Target, an AraC-like ligand binding domain protein from Vibrio sp. THAF190c: MLLNNAQFYAVGNRGGVEVLIADFASHKFDAHWHETWSIGAVITGAHDNSPKGNGDGVVTSGQVSLLAPGEVHAGKVLGSDNCKYVMFYVQETELSKAFEQFGQRVPLISHMTVNSPELHQELVQCAMQLAEPSSTMFDIDVCWTRCMGLLVERLSQIVIVDDLSPKVEDFRNL

Starting design, a helical minibinder of 78 residues: KERVRANEFQTIIILIGRFFGLDPREVRRRFDSLREESPDPLSAWEALVEELRARADGDVSPEEAERILELLREILEK

Here is the predicted structure of the unmutated complex.
Amino acid sequence: MLLNNAQFYAVGNRGGVEVLIADFASHKFDAHWHETWSIGAVITGAHDNSPKGNGDGVVTSGQVSLLAPGEVHAGKVLGSDNCKYVMFYVQETELSKAFEQFGQRVPLISHMTVNSPELHQELVQCAMQLAEPSSTMFDIDVCWTRCMGLLVERLSQIVIVDDLSPKVEDFRNL
Amino acid sequence: KERVRANEFQTIIILIGRFFGLDPREVRRRFDSLREESPDPLSAWEALVEELRARADGDVSPEEAERILELLREILEK
Repeated sequence: MLLNNAQFYAVGNRGGVEVLIADFASHKFDAHWHETWSIGAVITGAHDNSPKGNGDGVVTSGQVSLLAPGEVHAGKVLGSDNCKYVMFYVQETELSKAFEQFGQRVPLISHMTVNSPELHQELVQCAMQLAEPSSTMFDIDVCWTRCMGLLVERLSQIVIVDDLSPKVEDFRNL
Repeated sequence: KERVRANEFQTIIILIGRFFGLDPREVRRRFDSLREESPDPLSAWEALVEELRARADGDVSPEEAERILELLREILEK
């Protein structure tokens, strides 16, 4: 397996967040899993991250994908054009810290595709900021914190029905 | 509605806390106090940044503090 036009960056001086900037033509990743959250934003093209390649995990241009730690997934570029995307690999502790700053807990979710133009734009901008050699730690902290604020907002609108016994009224924003 | 603005407010609190090395809850308490005396939200934020910069006593340059204020103005632009 050869990665074509792939670059990795660490977010600030923290070791718990890495970003991949990828541009793949007809690449296929076999089913695998990570200990990290995977938060992706597709810039151009499309890919299917379902483990069987059966279309259940299609992510297209302008969309955001979320994959939980330990979730089995694959990667298959769809169509004849390259799939250009950014992917954040975030350790559970780092994501939990970010959510706690907004007074929230990371919800129990499986893989999902998110339609949020603001989150998509901020994720792409943050990845590009990391690739810019002149970026300061402040620049990176700003874009990361904005990404997390938007992610928290989006996931807090998703109803959480787990062992925390949430009140029914917590679902009214759906 | 209100949820979107609340997250923007909290984002600002977090960034100020990270920049000055403070707990976001302390930053929020100081903002709330200054907001009561201020004619508008931007004035309260400016007073907060200046108060925190003064307490930092040279650990934060005026240039660094101005970058935070520029970000605040962009977010609160009205």

The site is a mostly helical surface where the target's nonpolar Phe102, Phe138 and Val142 lie among polar and charged groups, including Gln101, Asp139, Asp141, Thr145, Arg146 and Glu153. The binder meets it with Asn7, Gln10, Thr11, Ile14, Leu15, Arg18 and Phe19 from helix 1, and Arg67, Ile68 and Leu71 from helix 4.

Every structure, gain, loss and neutral effect described here is a computational estimate, not a measurement. Each trial makes replacements in the template, the best binder so far, and is judged against it. Residues are the binder's unless marked as the target's.

Trial 1 changes Arg3 to Phe, Gln10 to His and Arg18 to Gln. The modelled interface deteriorates sharply, and no reliable pose emerges. In the template, Arg3 only grazes the target, Gln10 hydrogen-bonds to the backbone of target Gln101 beside Phe102, and Arg18 forms a salt bridge with target Asp141. The shorter, more rigid histidine may miss that backbone bond, but any of the replacements could be responsible.

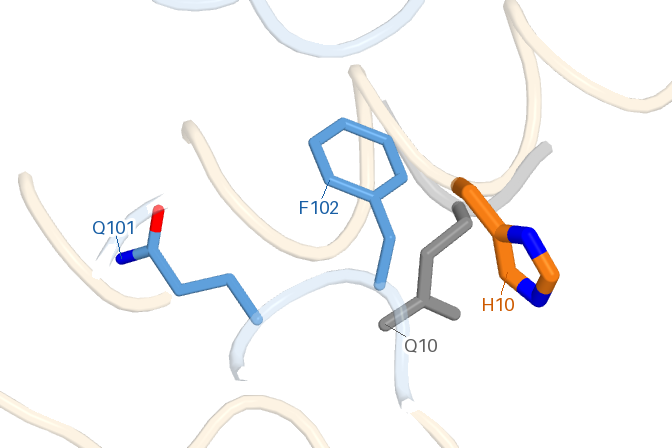
Gln10 to His near target Gln101 and Phe102, with the old side chain gray, the new one orange and target residues blue. Each close-up shows one of several predicted models, with close polar atoms joined by dashes; the description keeps to bonds found in a majority of the models.

Trial 2 changes Leu15 to Phe, Arg18 to Tyr and Arg67 to Glu. The set is expected to hurt badly, and the binder cannot be placed with confidence. Leu15 normally rests against target Val142 and Thr145, where a ring may be too bulky. Arg18 and Arg67 pair with target Asp141 and Asp139, respectively. Both positive charges are removed, and Glu67 could repel its former partner.

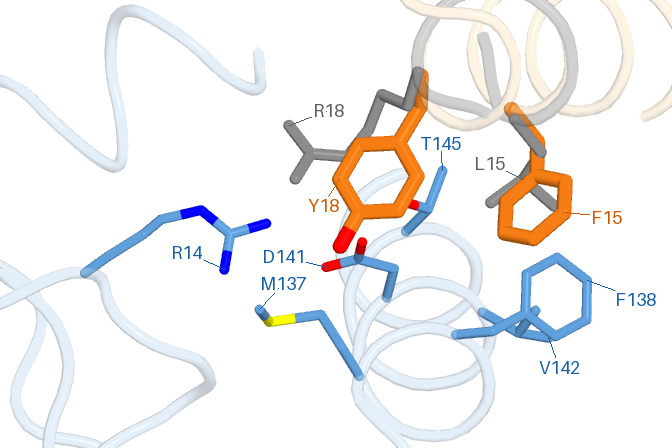
Arg18 to Tyr and Leu15 to Phe, with the variant laid onto the earlier pose, near target Arg14, Met137, Phe138, Asp141, Val142 and Thr145.

Trial 3 changes Asn7 to Arg, Arg18 to Asn and Pro24 to Val. The modelled interface improves, and this becomes the template. Asn7 had hydrogen-bonded to the backbone of target Gly149; the longer Arg7 lies along target Gly149 and Leu150 and makes a salt bridge with Glu153. Asn18 holds target Asp141 by a hydrogen bond instead of a salt bridge, without placing a positive charge near target Arg14. Position 24 has no lasting contact before or after. The pose shifts and Leu71 leaves target Val142. Better charge matching plausibly explains the gain, though no replacement is isolated.

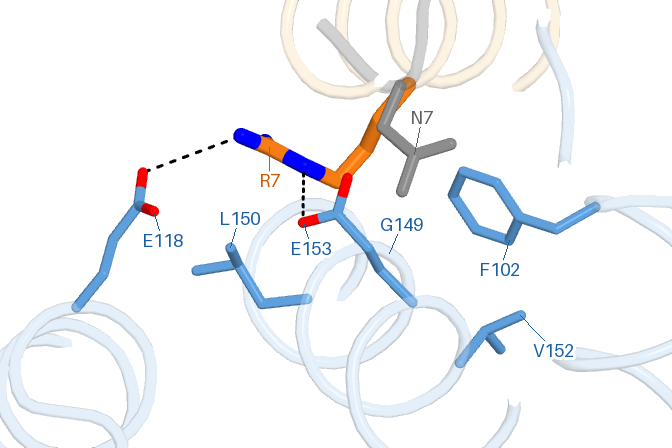
Asn7 to Arg among target Phe102, Glu118, Gly149, Leu150, Val152 and Glu153.

Trial 4 changes Val4 to Lys, Thr11 to Val and Glu64 to Asp. Together they are expected to help, and all are carried forward. Thr11 touched target Thr145, while Val11 also reaches target Phe102 and Arg146. Valine keeps threonine's branched shape but has a methyl in place of the hydroxyl, which may suit the aromatic neighbor. Lys4 gives up a faint contact with target Glu153, and Asp64 just brushes target Phe138. The pose moves again, and Glu8 gains a salt bridge with target Arg146.

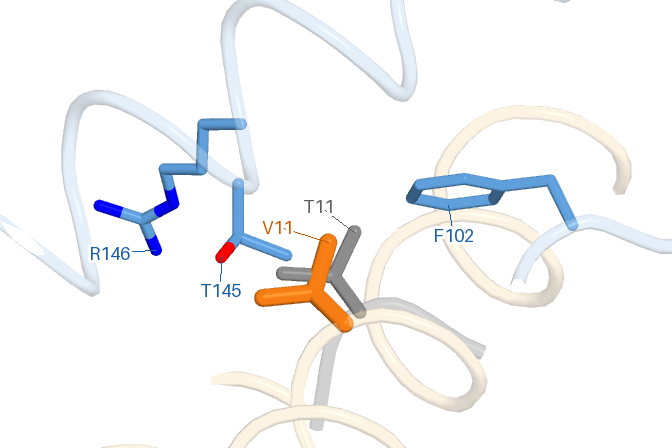
Thr11 to Val beside target Phe102, Thr145 and Arg146.

Trial 5 changes only Asn18 to Pro, and the modelled interface deteriorates. The hydrogen bond to target Asp141 disappears, nothing replaces it, and the binder shifts. Proline cannot donate a hydrogen bond and tends to disrupt helices, so both the lost contact and strain in helix 1 may contribute.

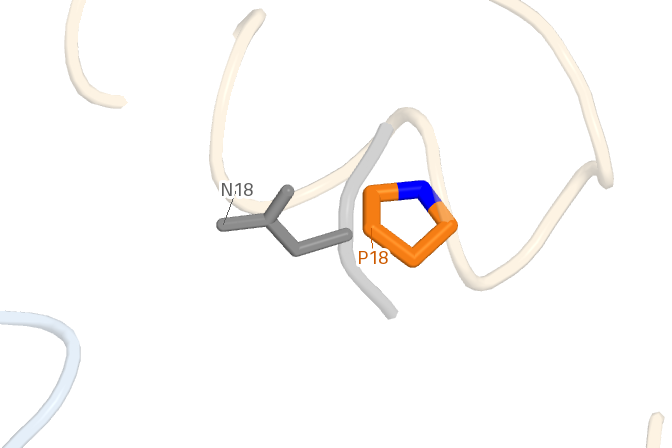
Asn18 to Pro, with the old binder laid onto the new pose and no target residue close enough to draw.

Trial 6 changes Phe19 to Leu and Ser33 to Glu. The modelled interface improves, making this the template. Neither position touches the target consistently before or after, and Glu8 loses its salt bridge to target Arg146 as the pose shifts. The contacts do not explain this gain.

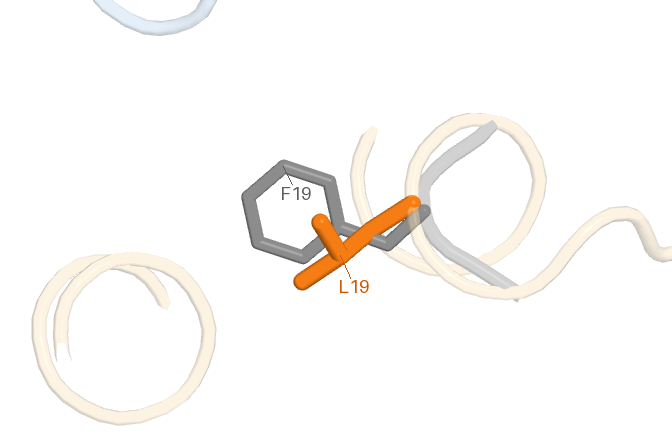
Phe19 to Leu, with the old binder laid onto the new pose and no target residue close enough to draw.

Trial 7 changes Arg28 to Gln. The predicted effect is neutral, so the template stays. Arg28, on helix 2, leans against target Pro166, whereas Gln28 finds no steady partner. Arg3 meanwhile settles against target Glu153. The proline contact seems to be worth little in this pose.

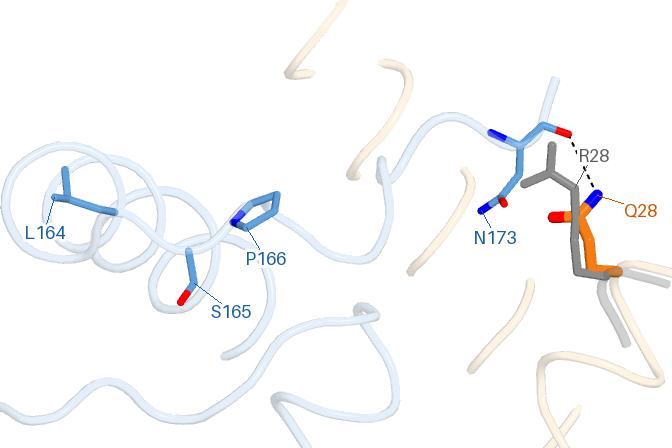
Arg28 to Gln near target Leu164, Ser165, Pro166 and Asn173.

Trial 8 changes Arg28 to Leu and Asp64 to Asn. The modelled interface is essentially unchanged, and neither is kept. Leu28 loses target Pro166, while Asn64 sits against target Phe138 as Asp64 does in the template, suggesting that this contact needs no charge. New links from Glu8 to target Arg146 and from Asn18 to target Gln101 bring no net benefit.

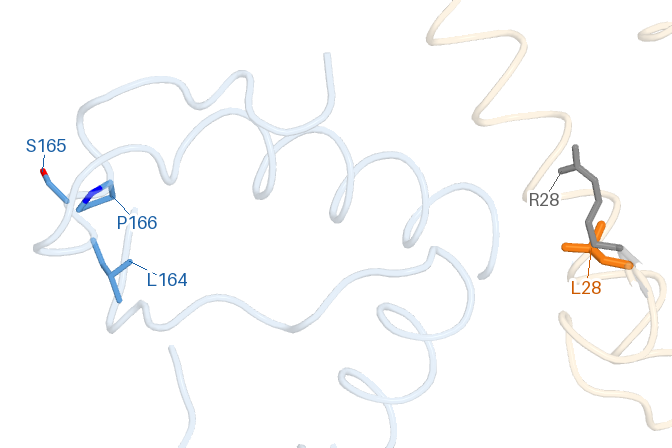
Arg28 to Leu near target Leu164, Ser165 and Pro166.

Trial 9 changes Ile14 to Met and Arg25 to Glu. This pair is expected to hurt considerably. Met14 meets target Gln101, Phe102 and Thr145 just as Ile14 does, and position 25 stays clear of the target. However, Val24 loses the contact with target Gln101 that it has in the template. The longer methionine may hold helix 2 away, although the charge reversal at 25 could also be the cause.

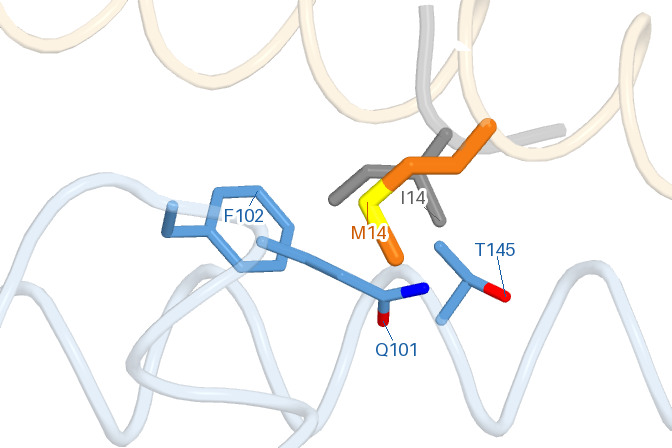
Ile14 to Met against target Gln101, Phe102 and Thr145.

Trial 10 changes Ile14 to Tyr and Leu15 to Val. The modelled interface deteriorates greatly. Tyr14 stays against target Gln101 and Phe102 and adds a hydrogen bond to the former's backbone, but lets go of target Thr145. Val15 keeps target Val142 and trades Asp141 for Phe138. Arg3 gains a salt bridge to target Glu153 and Ala6 reaches target Val168 and Phe171, yet Val24 again loses target Gln101. A large ring next to a shortened side chain probably fits this surface unevenly, outweighing the added bonds.

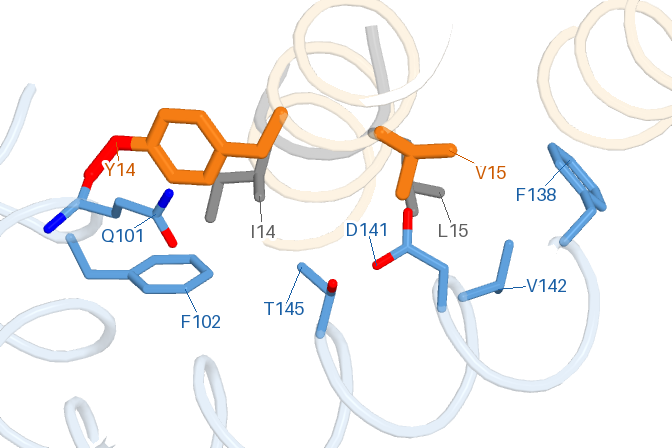
Ile14 to Tyr and Leu15 to Val with target Gln101, Phe102, Phe138, Asp141, Val142 and Thr145.

Trial 11 changes Arg3 to His and Val11 to Lys, which is expected to hurt. His3 moves from the edge of target Glu153 onto Val168. Lys11 retains target Phe102 and Thr145 but loses Arg146, whose like charge may repel it. Arg7 also loses target Leu150 and a salt bridge it has acquired with target Glu118. Fresh contacts from Ala6, Asn18 and Arg35 evidently do not compensate.

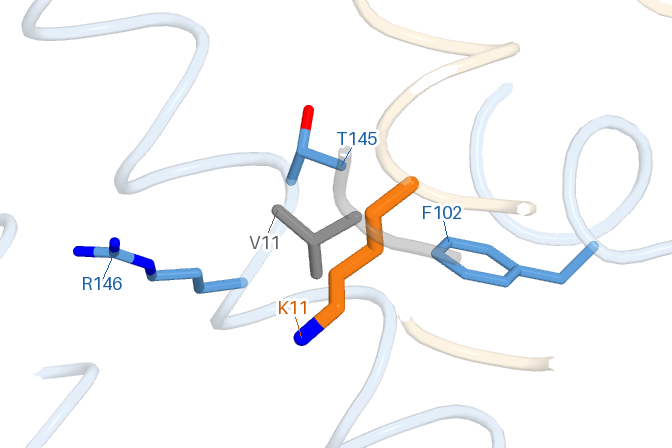
Val11 to Lys beside target Phe102, Thr145 and Arg146.

Trial 12 changes Leu15 to Gly, Arg28 to Leu and Asp32 to Asn. Here the modelled interface deteriorates. Leu15 covers target Asp141 and Val142, but Gly15 only skims target Phe138 and Asp141. Leu28 loses target Pro166, and position 32 has no steady contact either way. Arg7 slips from target Glu118, Gly149 and Leu150 toward Phe102, while Lys4 takes over target Glu118 and Val11 reaches target Val142. Glycine is the likeliest culprit, since it leaves a gap and favors helices poorly, but it is not tested alone.

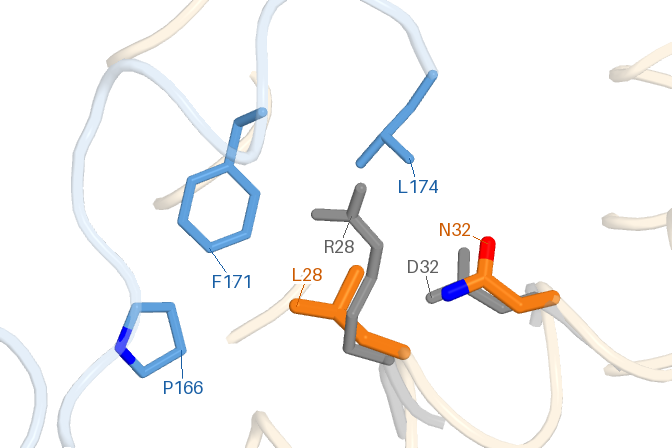
Arg28 to Leu and Asp32 to Asn, with the old binder laid onto the new pose, near target Pro166, Phe171 and Leu174.

Trial 13 changes Asp32 to Glu. No appreciable effect is predicted, and the template stands. The pose shifts, but neither acid engages the target steadily, so the extra length apparently offers nothing.

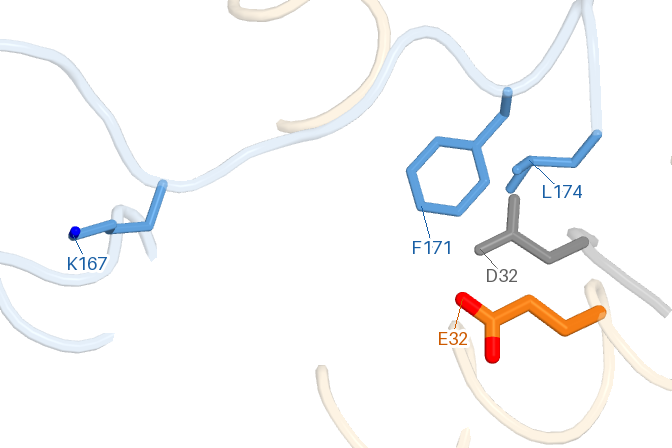
Asp32 to Glu near target Lys167, Phe171 and Leu174.

Trial 14 changes Ile14 to Val. The modelled interface improves, and the variant becomes the template. Valine keeps isoleucine's partners, target Gln101, Phe102 and Thr145, with one carbon less. Around it, Ala6 gains target Phe171, Leu15 gains target Thr145, and Asn18 hydrogen-bonds to target Gln101. The smaller side chain seems to let helix 1 seat more closely, which fits the poor showing of the variants carrying Met14 and Tyr14.

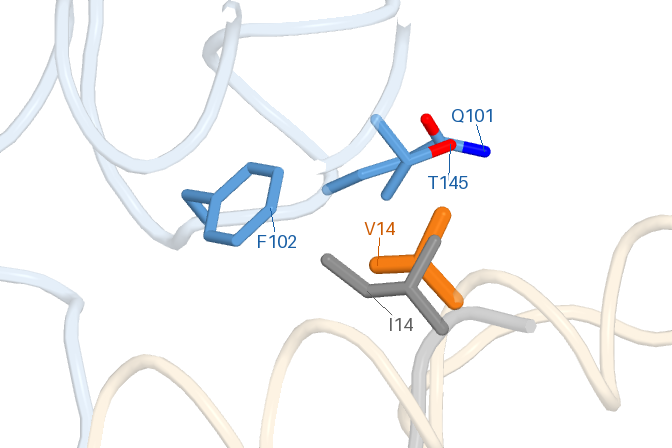
Ile14 to Val against target Gln101, Phe102 and Thr145.

Trial 15 changes Asp64 to Val and Ile68 to Trp. A large deterioration of the modelled interface follows. Trp68 still contacts target Phe138, but Val64 has a lighter hold on that ring than Asp64. Farther away, Ala6, Phe9 and Arg28 lose the template's contacts with target Phe171, Leu174 and Asp170, respectively, although Glu8 regains target Arg146. Tryptophan's bulk may disturb the fit enough to release the target's C-terminal stretch.

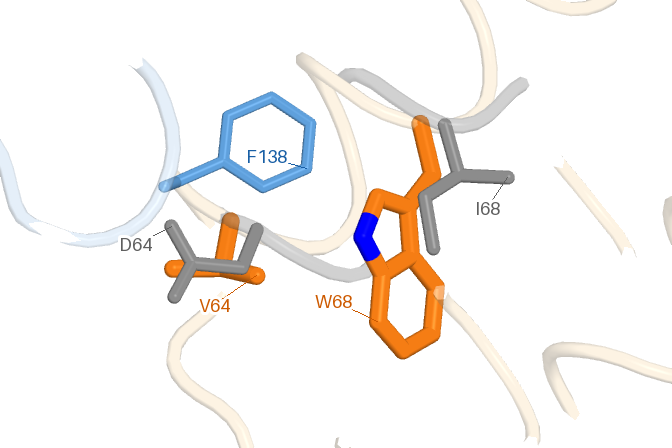
Ile68 to Trp and Asp64 to Val beside target Phe138.

Trial 16 changes Arg28 to Leu by itself, and this is expected to hurt. In the current template, Arg28 hydrogen-bonds to the backbone of target Asp170; leucine cannot, and rests on target Pro166 instead. Ala6 loses target Phe171, Arg35 its backbone bond to target Asn173, and Leu71 its restored contact with target Val142. Glu8 again pairs with target Arg146, to no avail. Arg28 was dispensable in trials 7 and 8, when it merely touched the proline, so its value appears to depend on making the backbone bond.

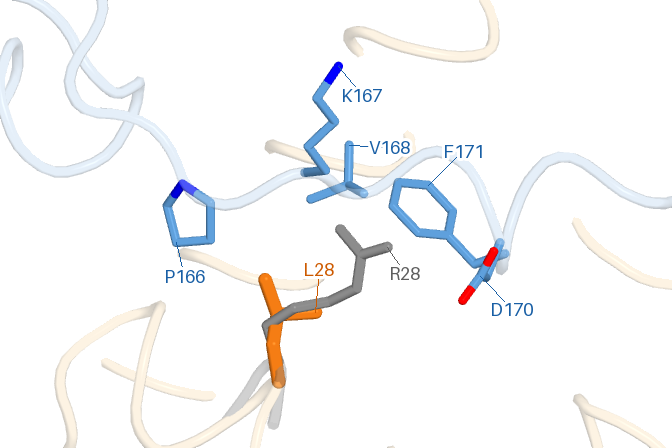
Arg28 to Leu near target Pro166, Lys167, Val168, Asp170 and Phe171.

Trial 17 changes Leu15 to Lys and Asp64 to Ile. The modelled interface deteriorates severely, leaving no trustworthy pose. Leu15 had fitted against target Asp141, Val142 and Thr145, and Asp64 against target Phe138. Burying lysine's charge beside a valine may be costly even with an aspartate nearby, though Ile64 could share the blame.

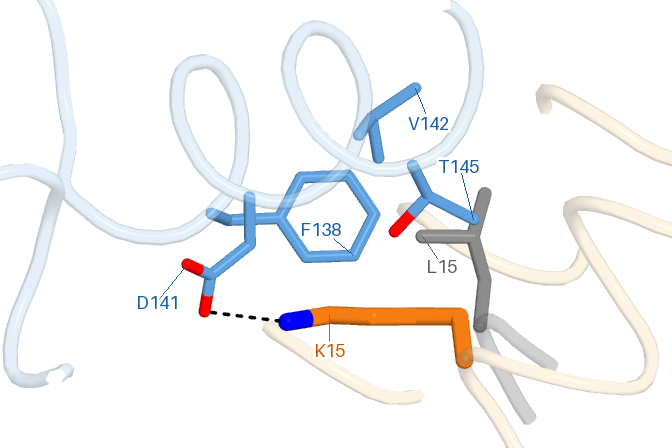
Leu15 to Lys near target Phe138, Asp141, Val142 and Thr145.

The best design overall comes from trial 14 and carries Lys4, Arg7, Val11, Val14, Asn18, Leu19, Val24, Glu33 and Asp64. Its interface is predicted with confidence and is far better than the starting one in the modelling.

Final design: KERKRAREFQVIIVLIGNLFGLDVREVRRRFDELREESPDPLSAWEALVEELRARADGDVSPEDAERILELLREILEK

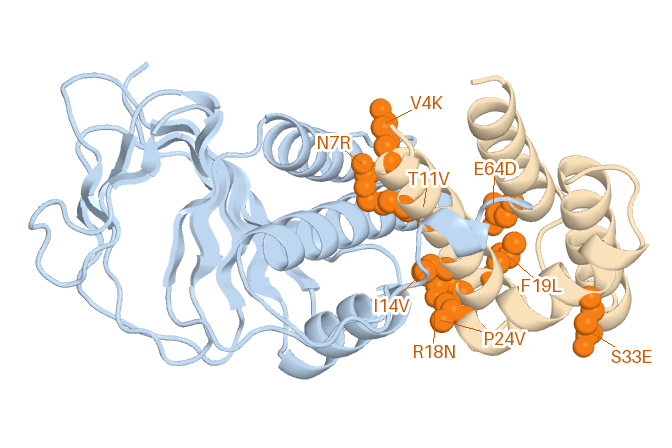
The whole final complex, with the target pale blue, the binder pale orange and side chains that differ from the start as orange spheres.

For this target, the predictions favor compact nonpolar side chains along the middle of helix 1: Val11 and Val14 against target Phe102 and Thr145, and Leu15 against target Val142. Polar residues flank them. Arg7 pairs with target Glu118 and Glu153, while Gln10 and Asn18 hydrogen-bond to target Gln101. On helix 4, Asp64, Arg67 and Ile68 gather around target Phe138, Arg67 also pairs with target Asp139, and Leu71 covers target Val142. The target's C-terminal stretch is held by backbone hydrogen bonds from Arg28 and Arg35, by Ala6 against target Phe171, and by Phe9, Phe31, Pro41 and Trp45 around target Leu174.

Single replacements support valine over isoleucine at 14, and argue against proline at 18 and against removing Arg28 once it bonds to the target backbone. Less certainly, because they come in combinations, the predictions disfavor larger residues at 14 and 68, lysine at 11, any tested substitute for Leu15, histidine at 10, branched nonpolar residues at 64 and an acid at 67. A close fit appears to matter more than an extra salt bridge, since the one between Glu8 and target Arg146 comes and goes without tracking the outcome.